# Shaping an antibody Fv against an acyl-CoA thioesterase

Our target was an acyl-CoA thioesterase from Actinomycetes: MSSSVHGEPRIRVPLRWRDLDHQGHVYHATMLTLLDEARTQWLSESIGVQSADTYVVARIEIDYLAEVTMECQEIEVTFGVSRVGRRSITTDELVTSPDGVELARAAVVVVLWDRDGHHSRELTATERTRAQQWLPTNSEVEFHA

We began with this Fv, its VH and VL each numbered sequentially: VH: QVQLVQSGAELKKPGSSVKVSCKASGYKFTLYAMNWVKQAPGQGLEWIGRITAYNDKTHYNQDFKDKATLTVDKSTNTAYMELSSLRSEDTAVYYCARQYSIGLEDWGQGTLVTVSS VL: DIQMTQSPSTLSASVGDRVTITCKASENVFLLLSWYQQKPGKAPKLLIYGITRLHTGVPSRFSGSGSGTDFTLTISSLQPDDFATYYCGQSSSQSTTFGQGTKVEVK

Folding the sequences together gives this model.
């Protein structure tokens, strides 16, 4: 039985003029930066990963679905979790305009990081417990005592 | 606080048209899409279409593209749905619903349109 | 168009029962799956969005699960206020589609 999800805001990211290319659209690489801003916030608020320097991104798969212009003023990122590993979390990330236009879909492998030790680290008990609550089926839960 | 207030019930004859209004308050009307949903008596929910207020862009359920016309009036924060060439199967409650990113979060109270001879 | 198929169409249950409603999409809907509750004579209201996320004010006895094309709404211990019709729905930028509904009624 799935439990209530702890702290899941849809994360809003304002667009800035500098986010646009010379054609007035958000450049594809800039979209990844906007996603990283949202992901850092979500990891802190929902999972308990307190700093960007305590995780790295190992893999991103992204589909760009519509152009993004300043007309929407902001984007919204909705997060899900598809897998919780010993050292990693795989997210599903949906980018929409406020009116519901799908702008991008991504799957991202986040690896927890020990900055001082320069290596990956295991999820803490709190991080693992919170991330597991985001799993839609619990079938992807890695047993870890 | 978001509120969507719809116009009152309508009794119409076959072949006529009806325009249902949905007045929005409590949010920035121009940033969001307004959806319209049909519910015939004893039946489920059927999406009619949506309109984005800032650019009037519309998307219609194919089954309603020749039946429904969606518009907005930005000066009054009001969305409208017009149904043409009314028939008895158009008898239903019609809802407006604000789309906030991926969900239909706020719903109007519904407008009963009855088509009878 | 994406078709959403719910089961069962009608479910008889008693207060305290665990209730499970399923929804199948004709194609992968990613995170775009929501659940709605509608009581007789009232507008629908959003219960769950993003497959698993409870909308503001929704009791914790409601939960959503699933992925891809197969989704489940669960009520862990049915309360009198929960006798209603439930709809799954998906909202893409092109369209919104609903399942046909599941009526939960008093056994």
């Amino acid at each position: 039985m799935s439990s209530s999800v702890h702290g899941e805001p849809r994360i809003r990211v304002p667009l800035r003029w500098r986010d646009l290319d010379h054609q007035g659209h958000v450049y594809h690489a800039t979209m990844l930066t906007l996603l990283d801003e949202a992901r850092t916030q979500w990891l802190s608020e929902s999972i308990g990963v307190q700093s960007a320097d305590t995780y790295v991104v190992a893999r991103i798969e992204i589909d760009y679905l519509a152009e993004v212009t300043m007309e929407c003023q902001e984007i919204e990122v909705t997060f899900g979790v598809s897998r919780v590993g010993r050292r990693s979390i795989t997210t599903d990330e949906l980018v929409t305009s406020p009116d519901g236009v799908e702008l991008a879909r991504a799957a991202v492998v986040v690896v927890l990081w020990d900055r001082d030790g320069h290596h990956s680290r295991e999820l803490t008990a709190t991080e693992r417990t919170r991330a597991q609550q985001w799993l839609p089926t619990n079938s992807e839960v890695e047993f870890h005592a | 606080q978001v509120q969507l207030v719809q116009s009152g019930a309508e009794l119409k004859k076959p072949g006529s048209s009806v325009k249902v209004s949905c007045k929005a308050s409590g949010y920035k009307f121009t940033l969001y899409a307004m959806n319209w949903v049909k519910q015939a008596p004893g039946q489920g929910l059927e999406w009619i279409g949506r309109i984005t207020a800032y650019n009037d862009k519309t998307h219609y359920n194919q089954d309603f593209k020749d039946k429904a016309t969606l518009t907005v009036d930005k000066s009054t924060n009001t969305a409208y749905m017009e149904l043409s060439s009314l028939r008895s199967e158009d008898t239903a409650v019609y809802y407006c619903a604000r789309q906030y990113s991926i969900g239909l979060e706020d719903w109007g109270q519904g407008t009963l349109v009855t088509v009878s001879s | 168009d994406i078709q959403m198929t719910q089961s069962p169409s009608t479910l008889s249950a008693s207060v305290g029962d665990r209730v499970t409603i399923t929804c199948k999409a004709s194609e992968n809907v990613f995170l775009l799956l929501s659940w709605y509750q509608q009581k007789p004579g009232k507008a629908p209201k959003l219960l769950i969005y993003g497959i698993t996320r409870l909308h503001t004010g929704v009791p914790s006895r409601f939960s959503g699960s699933g992925s891809g094309t197969d989704f489940t709404l669960t009520i862990s211990s049915l309360q009198p206020d929960d006798f209603a019709t439930y709809y799954c729905g998906q909202s893409s930028s092109q369209s919104t589609t609903f399942g046909q509904g599941t009526k939960v009624e008093v056994k």

All structures here were predicted, and every effect on binding was computed from them rather than measured.

## The CDR2 loops and their neighbours

The first variant carried VL Arg53His+Leu54Tyr, and computed binding stayed about level. In CDR-L2, histidine kept arginine's contacts with target Val5 and Trp134 and added Pro9, while tyrosine lay against target Ser4 as leucine had. The starting design remained the parent sequence, the one we built on.

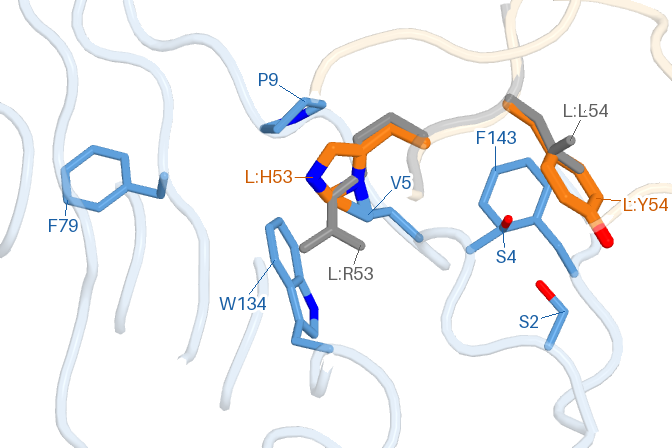
VL Arg53His+Leu54Tyr near target Ser4, Val5, Pro9 and Trp134, with old side chains gray, new ones orange and target residues blue. Each close-up shows one of several predicted models, with close polar atoms joined by dashes; the description keeps to bonds found in a majority of the models.

With VH Ala33Met+Tyr54Gln, computed binding went down sharply. The CDR-H1 alanine had rested on target Asp99, and the CDR-H2 tyrosine on target Glu71. Methionine may have been too long for that space, but the variant had no reliable pose to inspect, and it was dropped.

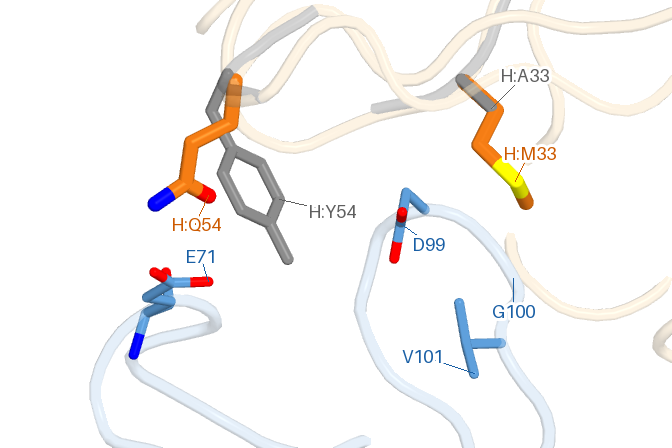
VH Ala33Met+Tyr54Gln, laid onto the parent's pose beside target Glu71 and Asp99.

Next came VH Tyr54His+Tyr100Arg with VL His55Tyr, which outperformed the parent sequence in silico and replaced it. In CDR-H3, Tyr100 had hydrogen-bonded to target Glu76. Arginine made that a salt bridge, perhaps enough to offset its closeness to the target's positive Arg10 and Arg12. VH His54 still lay against target Glu71, and VL Tyr55 just grazed target Arg10, where histidine had made no steady contact. We could credit only the three changes together.

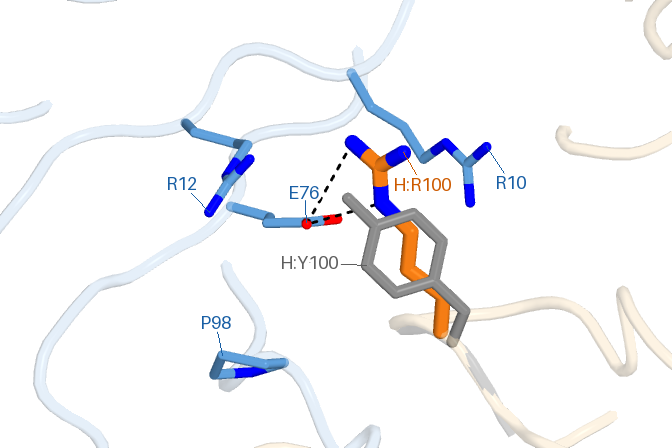
VH Tyr100Arg among target Arg10, Arg12, Glu76 and Pro98.

## The CDR1 loops and surrounding contacts

The predicted effect of VL Leu31Arg+Tyr49Trp was strongly negative. Leu31, in CDR-L1, had covered target Thr78, Asp92 and Leu94. The framework Tyr49 had hydrogen-bonded to target Glu8 and leaned on Pro9 and Arg10. Both replacements were bulkier, and tryptophan lacks the hydroxyl, but without a dependable model the cause stayed open. Neither was kept.

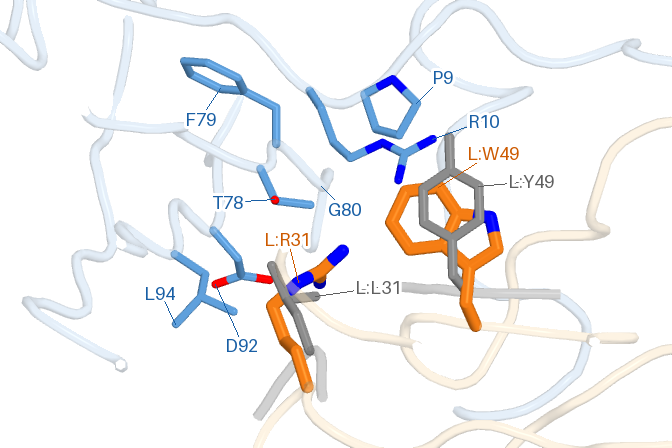
VL Leu31Arg+Tyr49Trp with target Pro9, Arg10, Thr78, Asp92 and Leu94.

With VH Leu31Lys+Thr52Ser, computed binding went up. The CDR-H1 leucine had touched target Gln73. Lysine instead lay along target Glu74 and Pro98 and formed a salt bridge with Glu74, despite the nearby target Arg12. In CDR-H2, serine preserved threonine's hydrogen bond to target Asp99 without its packing. Again, pairing with an acidic residue plausibly helped, though lysine was never tested alone. This became the parent sequence.

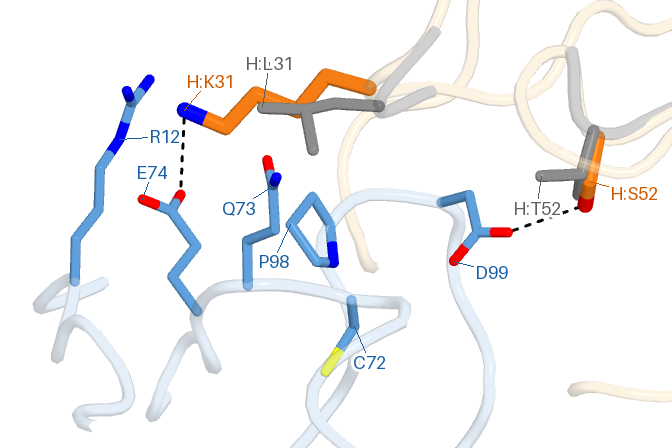
VH Leu31Lys+Thr52Ser near target Arg12, Glu74, Pro98 and Asp99.

VL Leu31Tyr+Thr52Ile+Leu54Phe underperformed badly in silico and was set aside. In the parent, VL Thr52 had touched target Pro136, while VL Leu54 ran along target Ser4 to His6, with a backbone hydrogen bond to Val5. A ring at VL 31 may have crowded the target strands, but this Fv could not be placed with confidence.

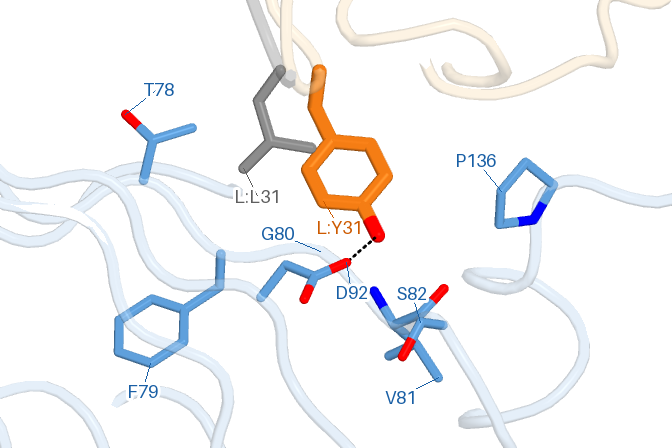
VL Leu31Tyr beside target Thr78, Gly80 and Asp92.

For VL Phe30Tyr+Ser93Glu, computed binding fell steeply, so the parent sequence stood. Phe30 had spread across target Asp92, Glu93, Leu94 and Arg105, and Ser93 in CDR-L3 had hydrogen-bonded with target Glu102. No convincing complex emerged. We could only suspect that the added hydroxyl fitted poorly, or that target Glu102 repelled the new glutamate.

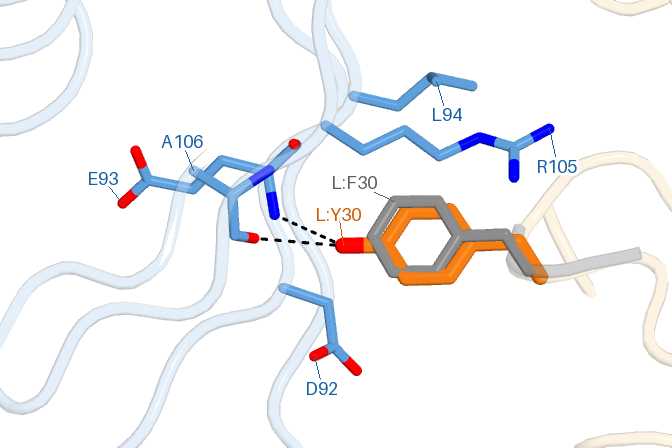
VL Phe30Tyr with target Asp92, Glu93, Leu94 and Arg105.

## The VH loops around target Pro98

VH Ser101Arg with VL Leu54Arg had a large negative predicted effect and was discarded. That small CDR-H3 serine had hydrogen-bonded to target Arg10 and Glu76, and through its backbone to Pro98. Arginine may not have fitted this network, while the VL change put a charge against the target's N-terminal segment. The pose was too uncertain to tell us more.

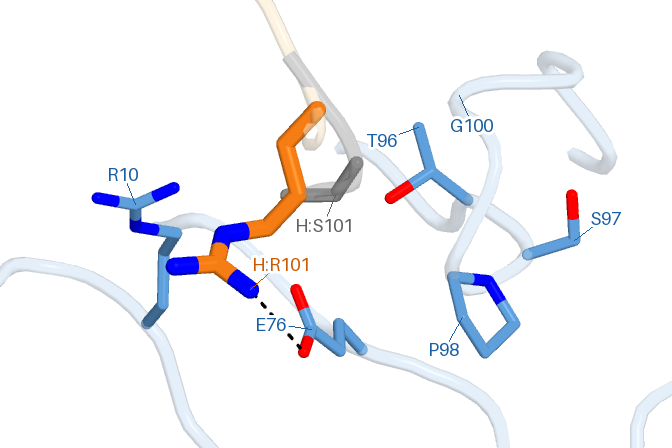
VH Ser101Arg among target Arg10, Glu76 and Pro98.

Computed binding went down with VH Lys31Ile+His54Tyr. Isoleucine gave up the salt bridge to target Glu74 and only brushed Pro98 and Asp99. Tyrosine touched target Glu71 and Asp99 but lacked the hydrogen bond that histidine by then made to Glu71. Some CDR-L2 contacts also disappeared. This acidic edge seemed to prefer polar partners, and lysine and histidine stayed.

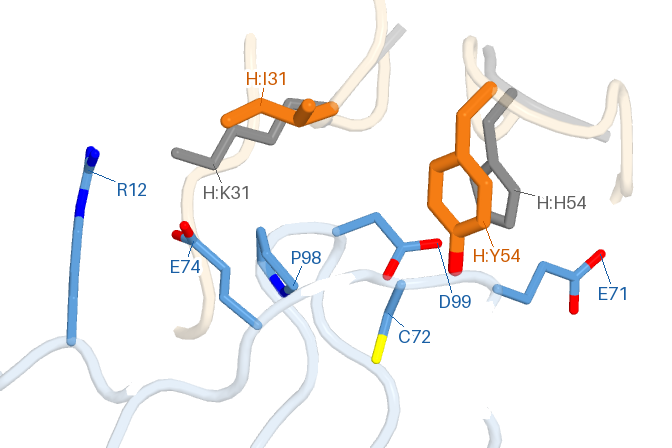
VH Lys31Ile+His54Tyr near target Glu71, Glu74, Pro98 and Asp99.

## Across the target's strands

VL Phe30Asp+Arg53Val underperformed by a wide margin in silico and went no further. Aspartate replaced a broad ring with a negative charge beside target Asp92 and Glu93, a likely mismatch. Valine shortened a side chain that had reached target Val5, Pro9 and Trp134. There was no trustworthy pose in which to check either effect.

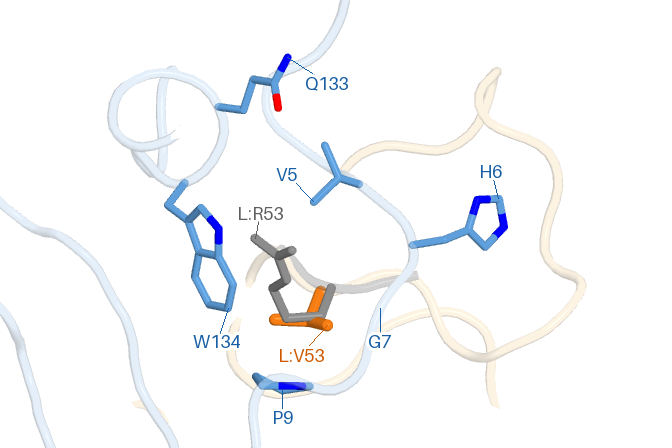
VL Arg53Val, laid onto the parent's pose near target Val5, Pro9 and Trp134.

Pairing VH Ala33Ser with VL Leu31Phe sent computed binding far down, and neither was retained. Serine added a hydroxyl beside target Asp99, and phenylalanine added bulk over target Thr78, Asp92 and Leu94. As with arginine and tyrosine at VL 31, the prediction found no settled complex. That suggested a leucine-sized space, although other changes had always come along.

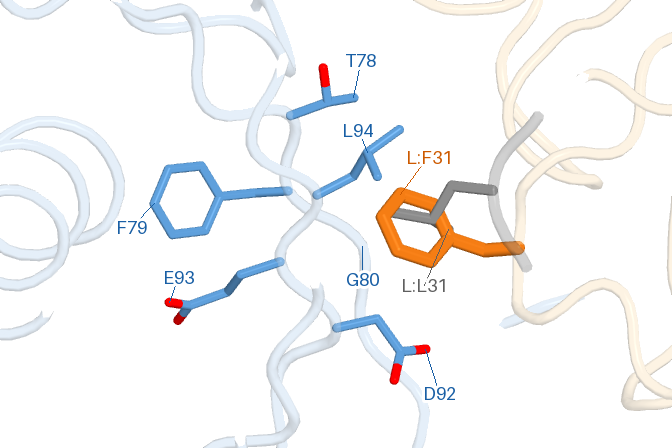
VL Leu31Phe beside target Thr78, Asp92 and Leu94.

For VH Tyr32Phe+Ser101Gln with VL Arg53Met, the predicted effect was strongly negative. Phenylalanine stayed on target Pro98 but lost tyrosine's hydrogen bond to Arg12. Glutamine merely touched target Glu76, without serine's hydrogen bonds. Methionine kept target Pro9 and Trp134 and traded Val5 for His6. VH Arg100 also lost its packing and backbone bond with target Arg10. Simple contact apparently could not replace the polar network, and the parent sequence remained.

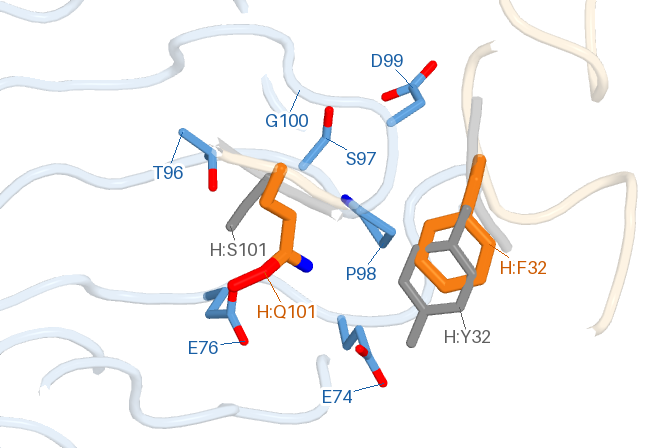
VH Tyr32Phe+Ser101Gln with target Glu74, Glu76, Pro98 and Asp99.

## VL and the target's terminal segments

With VL Leu32Tyr+Leu54Val, computed binding dropped a long way. Tyrosine kept the contact with target Leu94 and gained a hydrogen bond to Glu102, but VL Ser93 lost its own bonds to that glutamate. Valine scarcely reached target Ser4, and the backbone bond to Val5 was gone. The new bond seemingly did not repay those losses, and the variant was dropped.

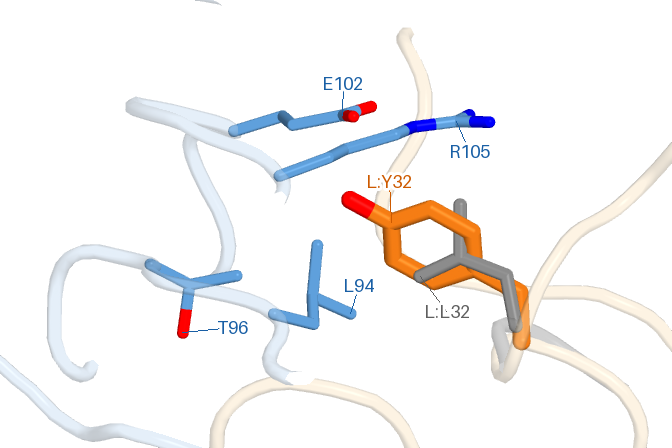
VL Leu32Tyr near target Leu94, Thr96, Glu102 and Arg105.

VL Thr52Ile+Arg53Asn outperformed the parent sequence in silico and was kept. Threonine had touched only target Pro136, whereas isoleucine also reached His6 and Trp134. Asparagine gave up target Val5 and Trp134, retained Pro9 and hydrogen-bonded to His6. Broader nonpolar packing and the new bond may have outweighed some lost CDR-H3 contacts, including the bond from VH Ser101 to target Arg10. The same isoleucine had appeared earlier in a poorly ranked variant, a reminder that a group's result need not apply to each member.

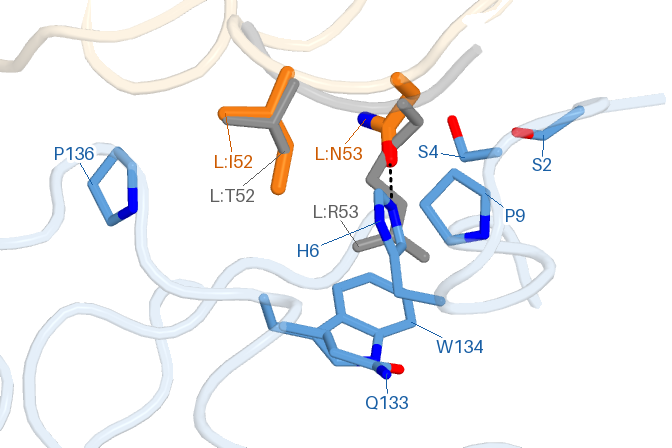
VL Thr52Ile+Arg53Asn among target His6, Pro9, Trp134 and Pro136.

## The whole interface

That variant was the best overall, with computed binding far above the start. It carried VH Leu31Lys+Thr52Ser+Tyr54His+Tyr100Arg and VL Thr52Ile+Arg53Asn+His55Tyr, and its interface was confidently predicted.

Its sequence was: VH: QVQLVQSGAELKKPGSSVKVSCKASGYKFTKYAMNWVKQAPGQGLEWIGRISAHNDKTHYNQDFKDKATLTVDKSTNTAYMELSSLRSEDTAVYYCARQRSIGLEDWGQGTLVTVSS VL: DIQMTQSPSTLSASVGDRVTITCKASENVFLLLSWYQQKPGKAPKLLIYGIINLYTGVPSRFSGSGSGTDFTLTISSLQPDDFATYYCGQSSSQSTTFGQGTKVEVK

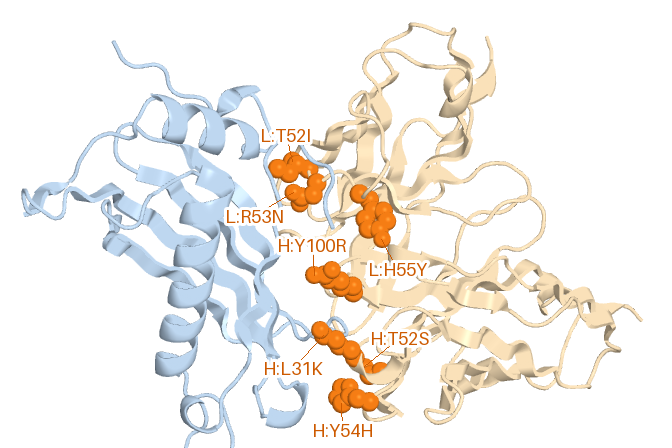
The whole final complex, with the target pale blue, the binder pale orange and side chains that differ from the start as orange spheres.

So what did this target want? On VH, the predictions favored polar partners for acidic residues: Lys31 for target Glu74, Arg100 for Glu76, His54 for Glu71 and Ser52 for Asp99. They also favored keeping VH Ala33 and Ser101 small, while VH Glu105 paired with target Arg10.

On VL, they favored nonpolar Phe30, Leu31 and Leu32 around target Leu94, with VL Ser93 bonding to target Glu102 and VL Tyr49 against target Pro9 and Arg10. In CDR-L2, they favored nonpolar Ile52 beside polar Asn53, with the Leu54 backbone holding the target's N-terminal segment.

Because changes always came in groups, the warnings remained inferences. The predictions argued against extra bulk at VL 31, VH 33 or VH 101, against negative charge at VL 30 or 93, and against trading established hydrogen bonds and salt bridges for packing alone.